# Fitting a helical minibinder to a haemophore domain

A tyrosine stood out on one flank of the binding site, where side chains from two binder helices met it. It belonged to the target, a haemophore haem-binding domain-containing protein from Mycobacteroides abscessus, whose largely helical site mixed hydrophobic and charged residues. The binder was an 86-residue minibinder with three helices.

Target sequence: MQATNSALGIYFDKYPEANAVITDAYLQPESVGASNIRAYFAAHPQQDRELKDIMAPLDDKKRECRTV

Starting design: SSEEEIEYLKELGKEIFRILDEAEEAKKKGNKKELKELIKQAKLLLKYAPWMVYSEPPDPGYEKKVEEFKKIKKEVLKRIEKLLNN

Co-folded model of the target and the binder:
């Protein structure tokens, strides 16, 4: 967990726009925040992949349900 | 799937709450440096939740996933506010 938190800090320092879109969603209606987050990460697949990789140890259960 | 992610959200919430429990202990001891660091860690880990919930299109269970996130977010932000204002 500590290594994951350190990597998250580095990630959001590297990608301040990703940090902004996520934190702005706290202040917006759900549908607006969700649309903005989805659009941002769809436009930035490398940033999306990096975040998935950082959280992979925590997300092992999510990966168990991969479809062929 | 959203249904599987609800379990991840609950586990994520438990870990954030554990961090906030430690922050409350640090505050009782007057350890302001540790208090600030633990709040920072809780905020960082919370940022994973909206990405997980919203980055993929809705599927069956999506509304329950959103409700679980809102519940976790509300509680985490409330506890952080208490730590900073007391």
């Amino acid at each position: 967990m500590q290594a994951t938190n350190s990597a998250l800090g580095i990630y959001f320092d590297k990608y301040p726009e990703a940090n902004a879109v996520i934190t702005d969603a706290y202040l917006q209606p759900e549908s607006v925040g969700a649309s903005n987050i989805r659009a941002y990460f769809a436009a930035h697949p490398q940033q999306d992949r990096e975040l998935k990789d950082i959280m992979a140890p925590l997300d092992d259960k999510k990966r168990e349900c991969r479809t062929v | 799937s959203s249904e599987e992610e609800i379990e991840y959200l609950k586990e994520l919430g438990k870990e954030i709450f554990r961090i906030l429990d430690e922050a409350e202990e640090a505050k009782k001891k007057g350890n302001k440096k540790e208090l600030k660091e633990l709040i920072k860690q809780a905020k960082l880990l919370l940022k994973y939740a909206p990405w997980m919930v919203y980055s993929e299109p809705p599927d069956p269970g999506y509304e329950k996933k959103v409700e679980e996130f809102k519940k976790i977010k509300k509680e985490v932000l409330k506890r952080i506010e208490k730590l900073l204002n007391n």

All structures and outcomes here were predicted by a model, not measured in experiments. Each mutant was compared with its parent, the best design so far. Target residues are marked as such, and all others belong to the binder.

## The flanks of the interface

The first mutant combined Y8->L and Y54->L. Y8 had touched target D59 and K62, while Y54 lay against target E30, A34 and I37. Predicted affinity decreased, and no reliable complex emerged. Leucine may have covered too little of the surface beneath Y54, although neither replacement was tested alone.

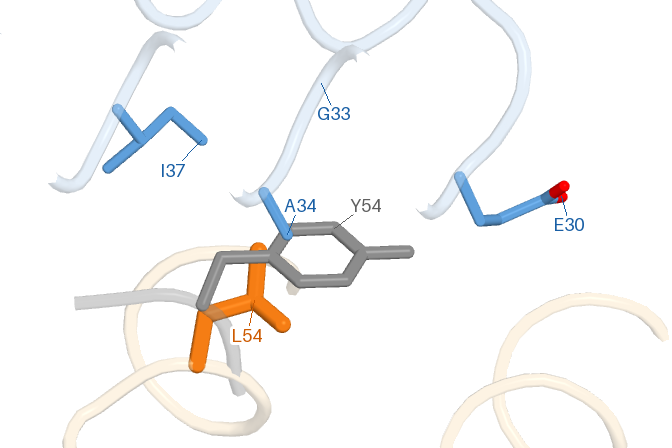
Y54->L beside target E30, A34 and I37, with the old side chain gray, the new one orange and target residues blue. The close-ups each come from a single predicted structure, whose polar contacts are dashed; some don't hold up in repeat predictions, and the text doesn't count them.

On helix 3, K70->E replaced a lysine salt-bridged to target E30, and K73->L replaced one resting on target Y26. The pair was predicted to be neutral. E70 only grazed target E30, while L73 kept the tyrosine contact, suggesting that the salt bridge contributed little.

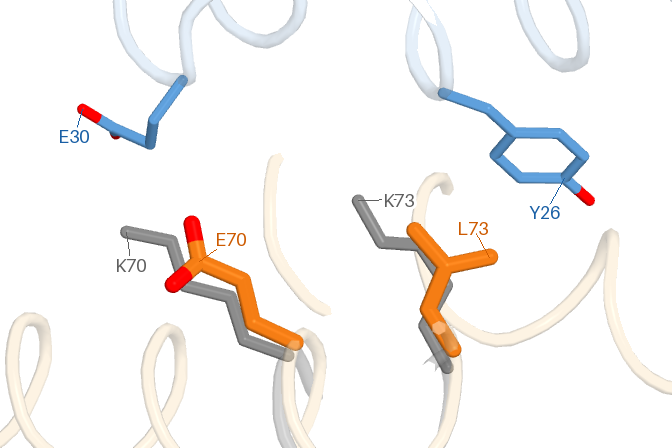
K70->E and K73->L with target Y26 and E30.

## Helix 2 and the adjoining loop

L44->F changed a residue lying against target G9. It came with E56->R and Y62->L, at positions that had brushed target R38. This mutant was a poorer predicted binder, and the model could not place it with confidence. Glycine lets a neighboring helix approach closely, so a ring there may have caused crowding.

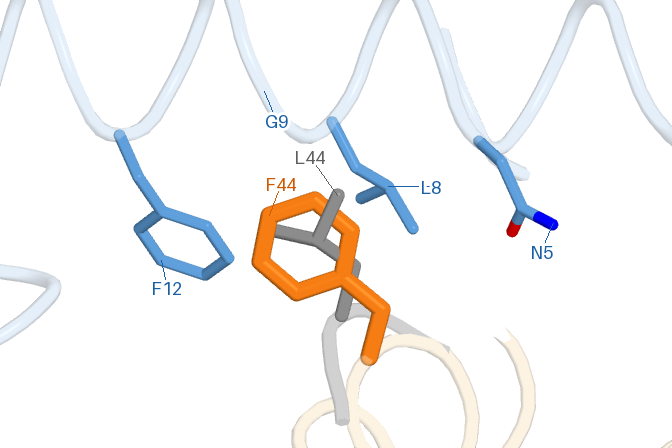
L44->F with target N5, L8, G9 and F12.

W51->Y was paired with E56->K in the loop near target R38. W51 had nestled among target F41, L51 and K52 and formed a hydrogen bond to target D48. Predicted affinity increased, and both replacements were carried forward. Y51 kept those partners and bonded to the backbone of target D48 as well, while the K56 backbone bonded to target R38. A smaller ring tipped with a hydroxyl plausibly suited this partly polar pocket, though the loop may also have helped.

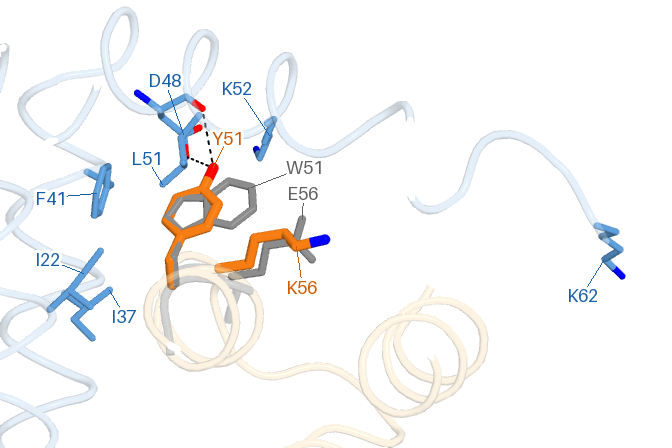
W51->Y and E56->K with target F41, D48, L51 and K52.

## Around the target's N-terminus and target M55

E15->Q and L45->F altered residues touching target M1 and N5, respectively. Predicted affinity stayed about the same. Q15 drew back, while F45 reached target T4, N5, L8 and M55, so broader contact brought no evident net gain.

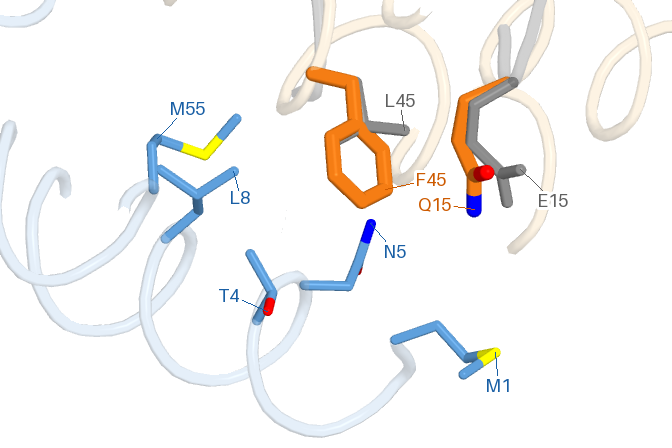
E15->Q and L45->F with target M1, T4, N5, L8 and M55.

Another mutant carried E15->P, Y48->R and V66->Y. E15 had contacted target M1, Y48 had covered target L51 and M55, and V66 had skimmed target E30. By the model, it was far less likely to bind, and it had no dependable pose. Proline could have disrupted helix 1, and arginine would have brought a charge to a hydrophobic patch.

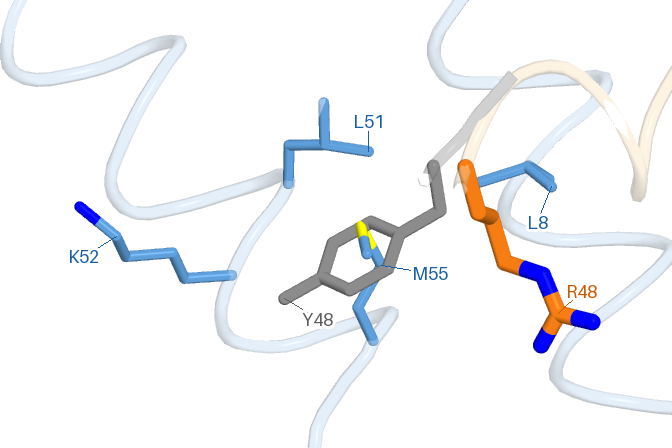
Y48->R with target L8, L51, K52 and M55.

E15->V, L44->V and K73->V replaced side chains that met target M1, target L8 and G9, and target Y26, respectively. The combination was predicted to be strongly deleterious. With no convincing complex, contacts offered no explanation, but valine is β-branched and may have destabilized the helices.

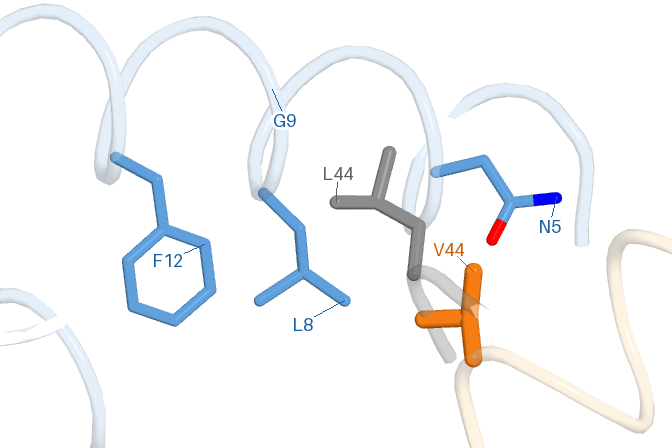
L44->V with target N5, L8, G9 and F12.

L12->Y enlarged a residue at the fringe of target M55 and L58, while Y48->F removed the hydroxyl from the ring over target L51 and M55. The result was a poorer predicted binder. Y12 engaged target L58 and F48 added target L8, but K47 lost its packing against target I22 and T23. Local gains may have come with an unfavorable shift of helix 2.

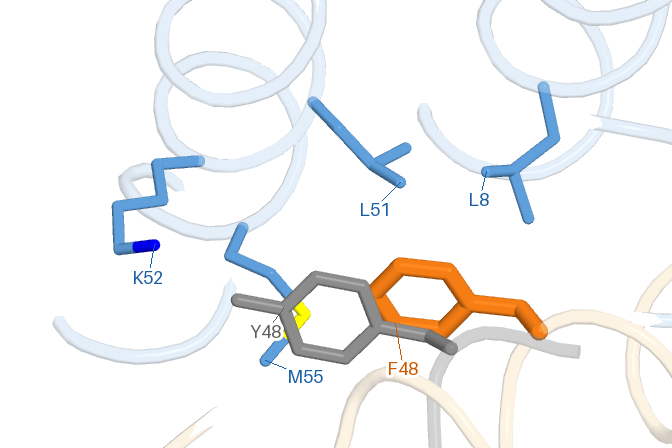
Y48->F with target L8, L51, K52 and M55.

L45->Q, Y48->W and Y62->I came together. L45 had met target N5, Y48 had rested on target L51 and M55, and Y62 had grazed target E30, A34 and R38. Predicted affinity fell. Q45 hydrogen-bonded to target N5 and W48 spread onto target L8 and I54, while Y51 traded its bond to the backbone of target D48 for one to target K52. The bulky indole may have nudged its neighbor.

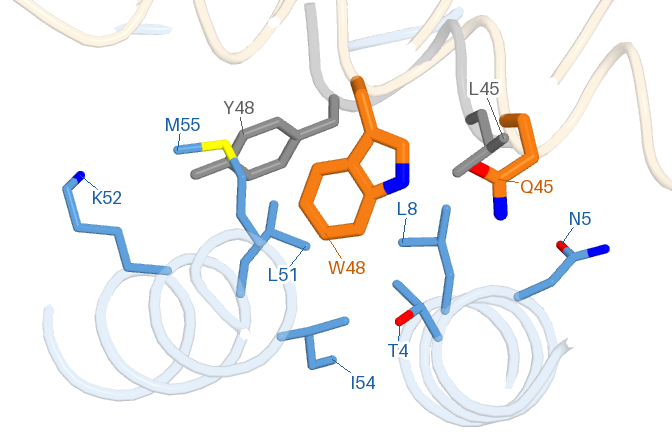
Y48->W and L45->Q with target N5, L8, L51, I54 and M55.

## Along helix 2 and across to helix 1

E15->W and L44->W placed large rings at positions facing target M1, L8 and G9, and Y54->D removed the ring against target E30, A34 and I37. This was a much poorer predicted binder, with no trustworthy pose. Crowding near target G9 and repulsion between D54 and target E30 were both plausible causes.

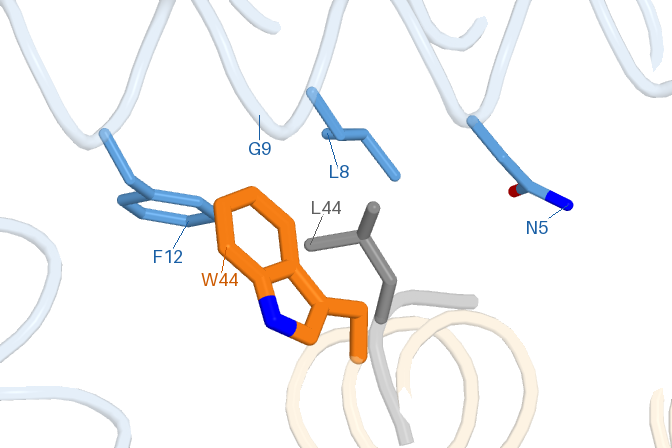
L44->W with target N5, L8, G9 and F12.

L45->S shortened the side chain on target N5, and Y54->F removed a hydroxyl from the ring on target E30, A34 and I37. The model found this mutant less likely to bind. F54 preserved the tyrosine's contacts and S45 hydrogen-bonded to target N5, while Y8 slipped off target D59. Lost nonpolar surface at position 45 or the missing hydroxyl could have been responsible.

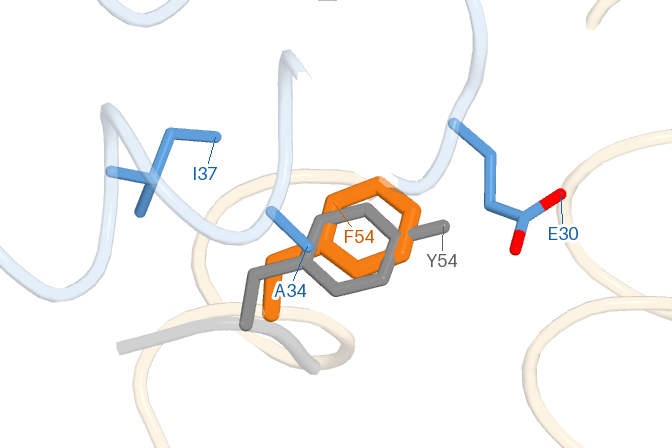
Y54->F with target E30, A34 and I37.

Y48->W was also tried with L12->F and E15->I. Y48 had lain on target L51 and M55, L12 near target M55 and L58, and E15 on target M1. These replacements were predicted to be deleterious. The new residues kept nearly the same partners, leaving the result unexplained, although both W48 mutants had now fallen short of the parent.

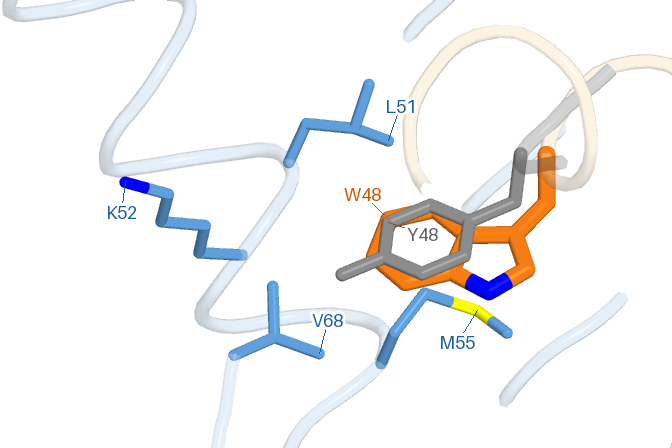
Y48->W with target L51, K52 and M55.

## The charged rim

Y8->R was combined with K43->I. Y8 had contacted target M55, L58 and D59, with a hydrogen bond to the methionine's backbone, whereas K43 had scarcely reached target Y26. Predicted affinity was essentially unchanged, and the parent was kept. R8 retained only target D59 and I43 had no lasting partner, suggesting that the ring at position 8 was dispensable.

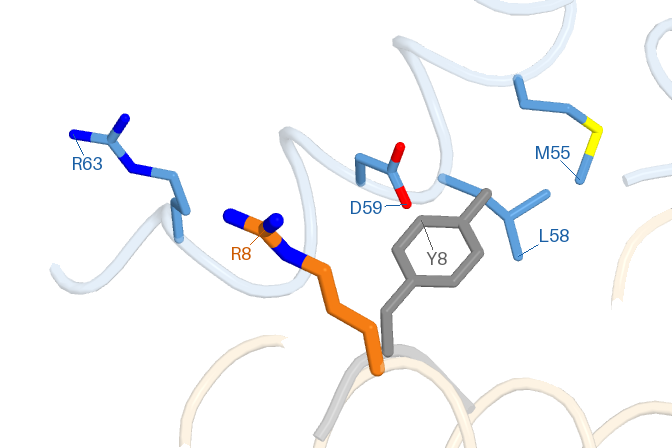
Y8->R with target M55, L58, D59 and R63.

S55->H, P57->Q and P58->Y altered the end of helix 2 and its loop, where each old residue had lightly touched target R38. The mutant was a poorer predicted binder. Q57 settled against target R38, but the K56 backbone lost its bond to that arginine. Removing the prolines may have loosened the loop.

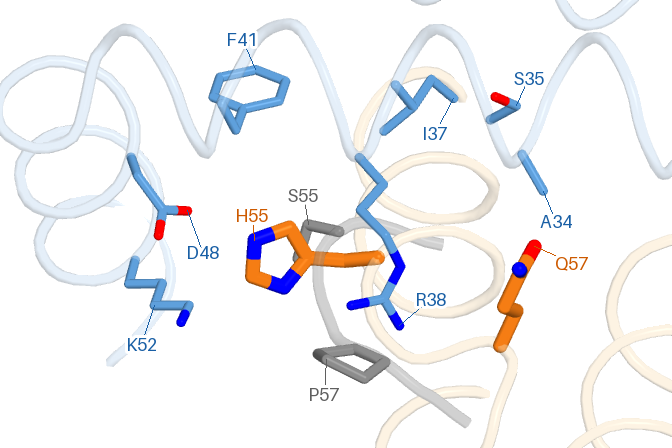
S55->H and P57->Q with target I37, R38, F41, D48 and K52.

## Between target F12 and Y26

L46->Q changed a leucine on target Y26. Its companion, K47->R, changed a lysine that lay across target F12, I22 and T23 and hydrogen-bonded to target N19. The pair was predicted to be beneficial, and this mutant became the parent. R47 kept those contacts, while Q46 both touched target Y26 and hydrogen-bonded to it. An amide may have suited the tyrosine's polar edge, but its effect was not isolated.

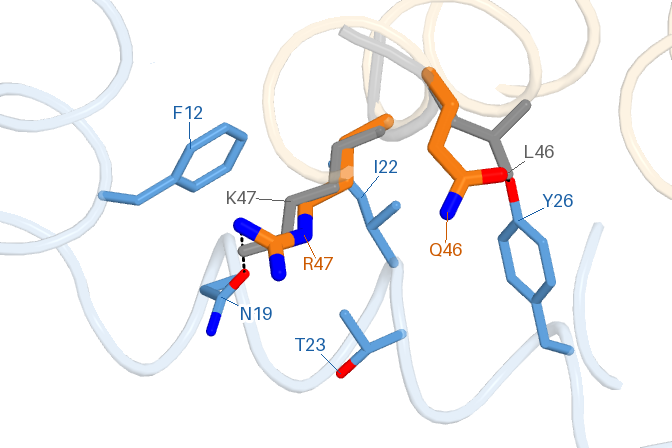
L46->Q and K47->R with target F12, N19, I22, T23 and Y26.

R47->K restored the lysine over target F12, I22 and T23, alongside L44->N and K73->R. L44 had faced target L8 and G9, and K73 had leaned on target Y26. Predicted affinity rose, and all three replacements were retained. N44 met target F12, K47 and R73 kept their predecessors' partners, and Q41 gained a hydrogen bond to target N5. Compact asparagine, which lacks valine's β-branch, may have fitted the close approach to target G9.

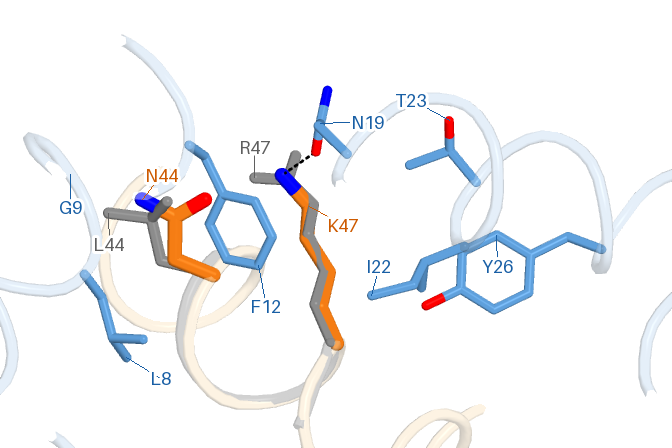
R47->K and L44->N with target L8, G9, F12, N19 and I22.

## Helix 2 and its supporting residues

E4->A and M52->S replaced residues with no persistent target contact. Predicted affinity decreased sharply, and the model found no credible complex. Direct contacts did not explain this; methionine may have supported the binder's fold, or the charge of E4 may have mattered at a distance.

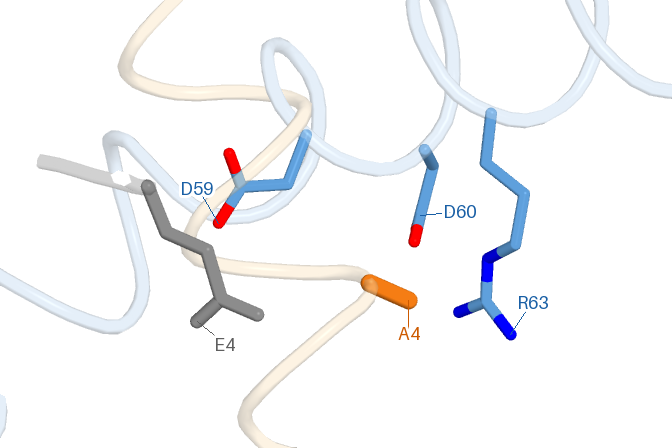
E4->A, laid onto the parent's pose, with target D59, D60 and R63.

Y8->L, Y48->L and P50->A were made together. Y8 had touched target L58 and D59 and bonded to the backbone of target M55, Y48 had covered target L51 and M55, and P50 had met target Y26. This mutant was a better predicted binder and became the parent. Binder L8 rested on target L58, L48 fitted against target L8, L51 and M55, and A50 only brushed target I22 and Y26. K40 also gained a salt bridge to target D13. Leucine may have matched the hydrophobic patch better than a ring, and alanine may have regularized helix 2, but their shares could not be separated.

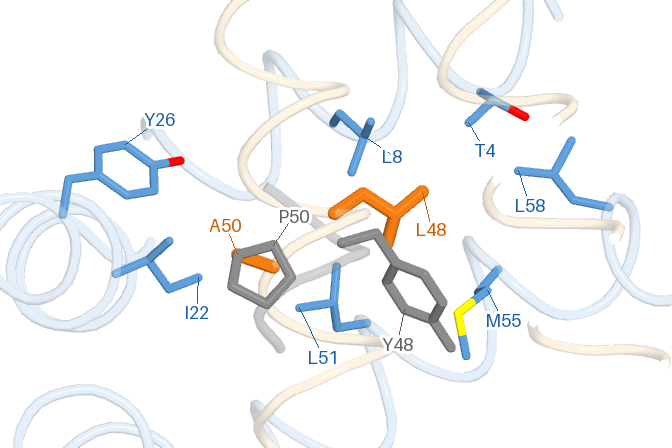
Y48->L and P50->A with target L8, I22, Y26, L51 and M55.

Q46->L returned leucine to a position touching target Y26, together with A49->V and V76->T at positions without stable target contacts. By the model, binding became less likely. L46 still touched the tyrosine, and the other two remained unengaged. Loss of the amide or strain from two β-branched residues in helices could have accounted for the decline.

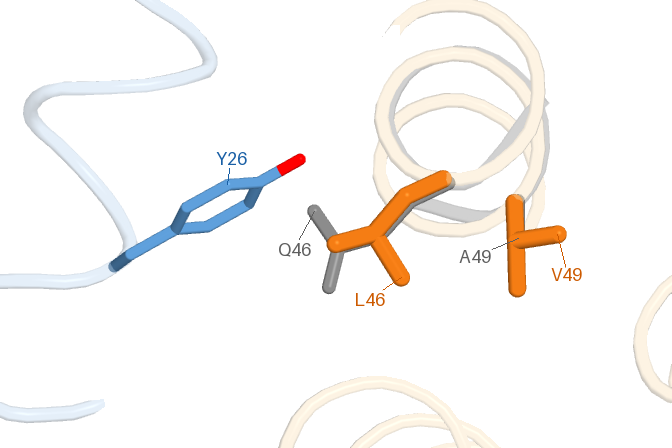
Q46->L and A49->V with target Y26.

## The interface as a whole

The best design was the mutant that introduced Y8->L, Y48->L and P50->A. It also inherited L44->N, L46->Q, W51->Y, E56->K and K73->R. It was a far better predicted binder than the starting design, and its interface was modelled with confidence.

Final design: SSEEEIELLKELGKEIFRILDEAEEAKKKGNKKELKELIKQAKNLQKLAAYMVYSKPPDPGYEKKVEEFKKIRKEVLKRIEKLLNN

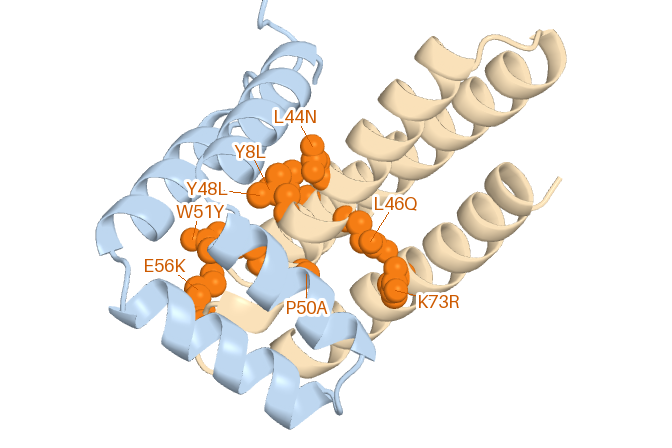
The final complex, with the target pale blue, the binder pale orange and side chains that differ from the start as orange spheres.

Because every mutant combined replacements, the preferences of single positions remained inferences. The predictions favored an interface carried by helix 2, with compact asparagine at 44 beside target L8 and F12, and a long basic side chain at 47 that crossed target F12, I22 and T23 to bond with target N19. They favored leucines at 45 and 48 around target L8, tyrosine at 51 for both packing and hydrogen bonds to target D48 and K52, and tyrosine at 54 against target E30, A34 and I37. Around target Y26, the preferred design offered glutamine at 46, alanine at 50, phenylalanine at 69 and arginine at 73. Positions 8 and 70 appeared more tolerant.

The predictions weighed against aromatic or β-branched residues at 44, arginine or bulky rings at 48, and loss of the ring at 54. They also argued for keeping M52 and the loop prolines, since even mutants that changed only residues with little target contact could be poorer predicted binders.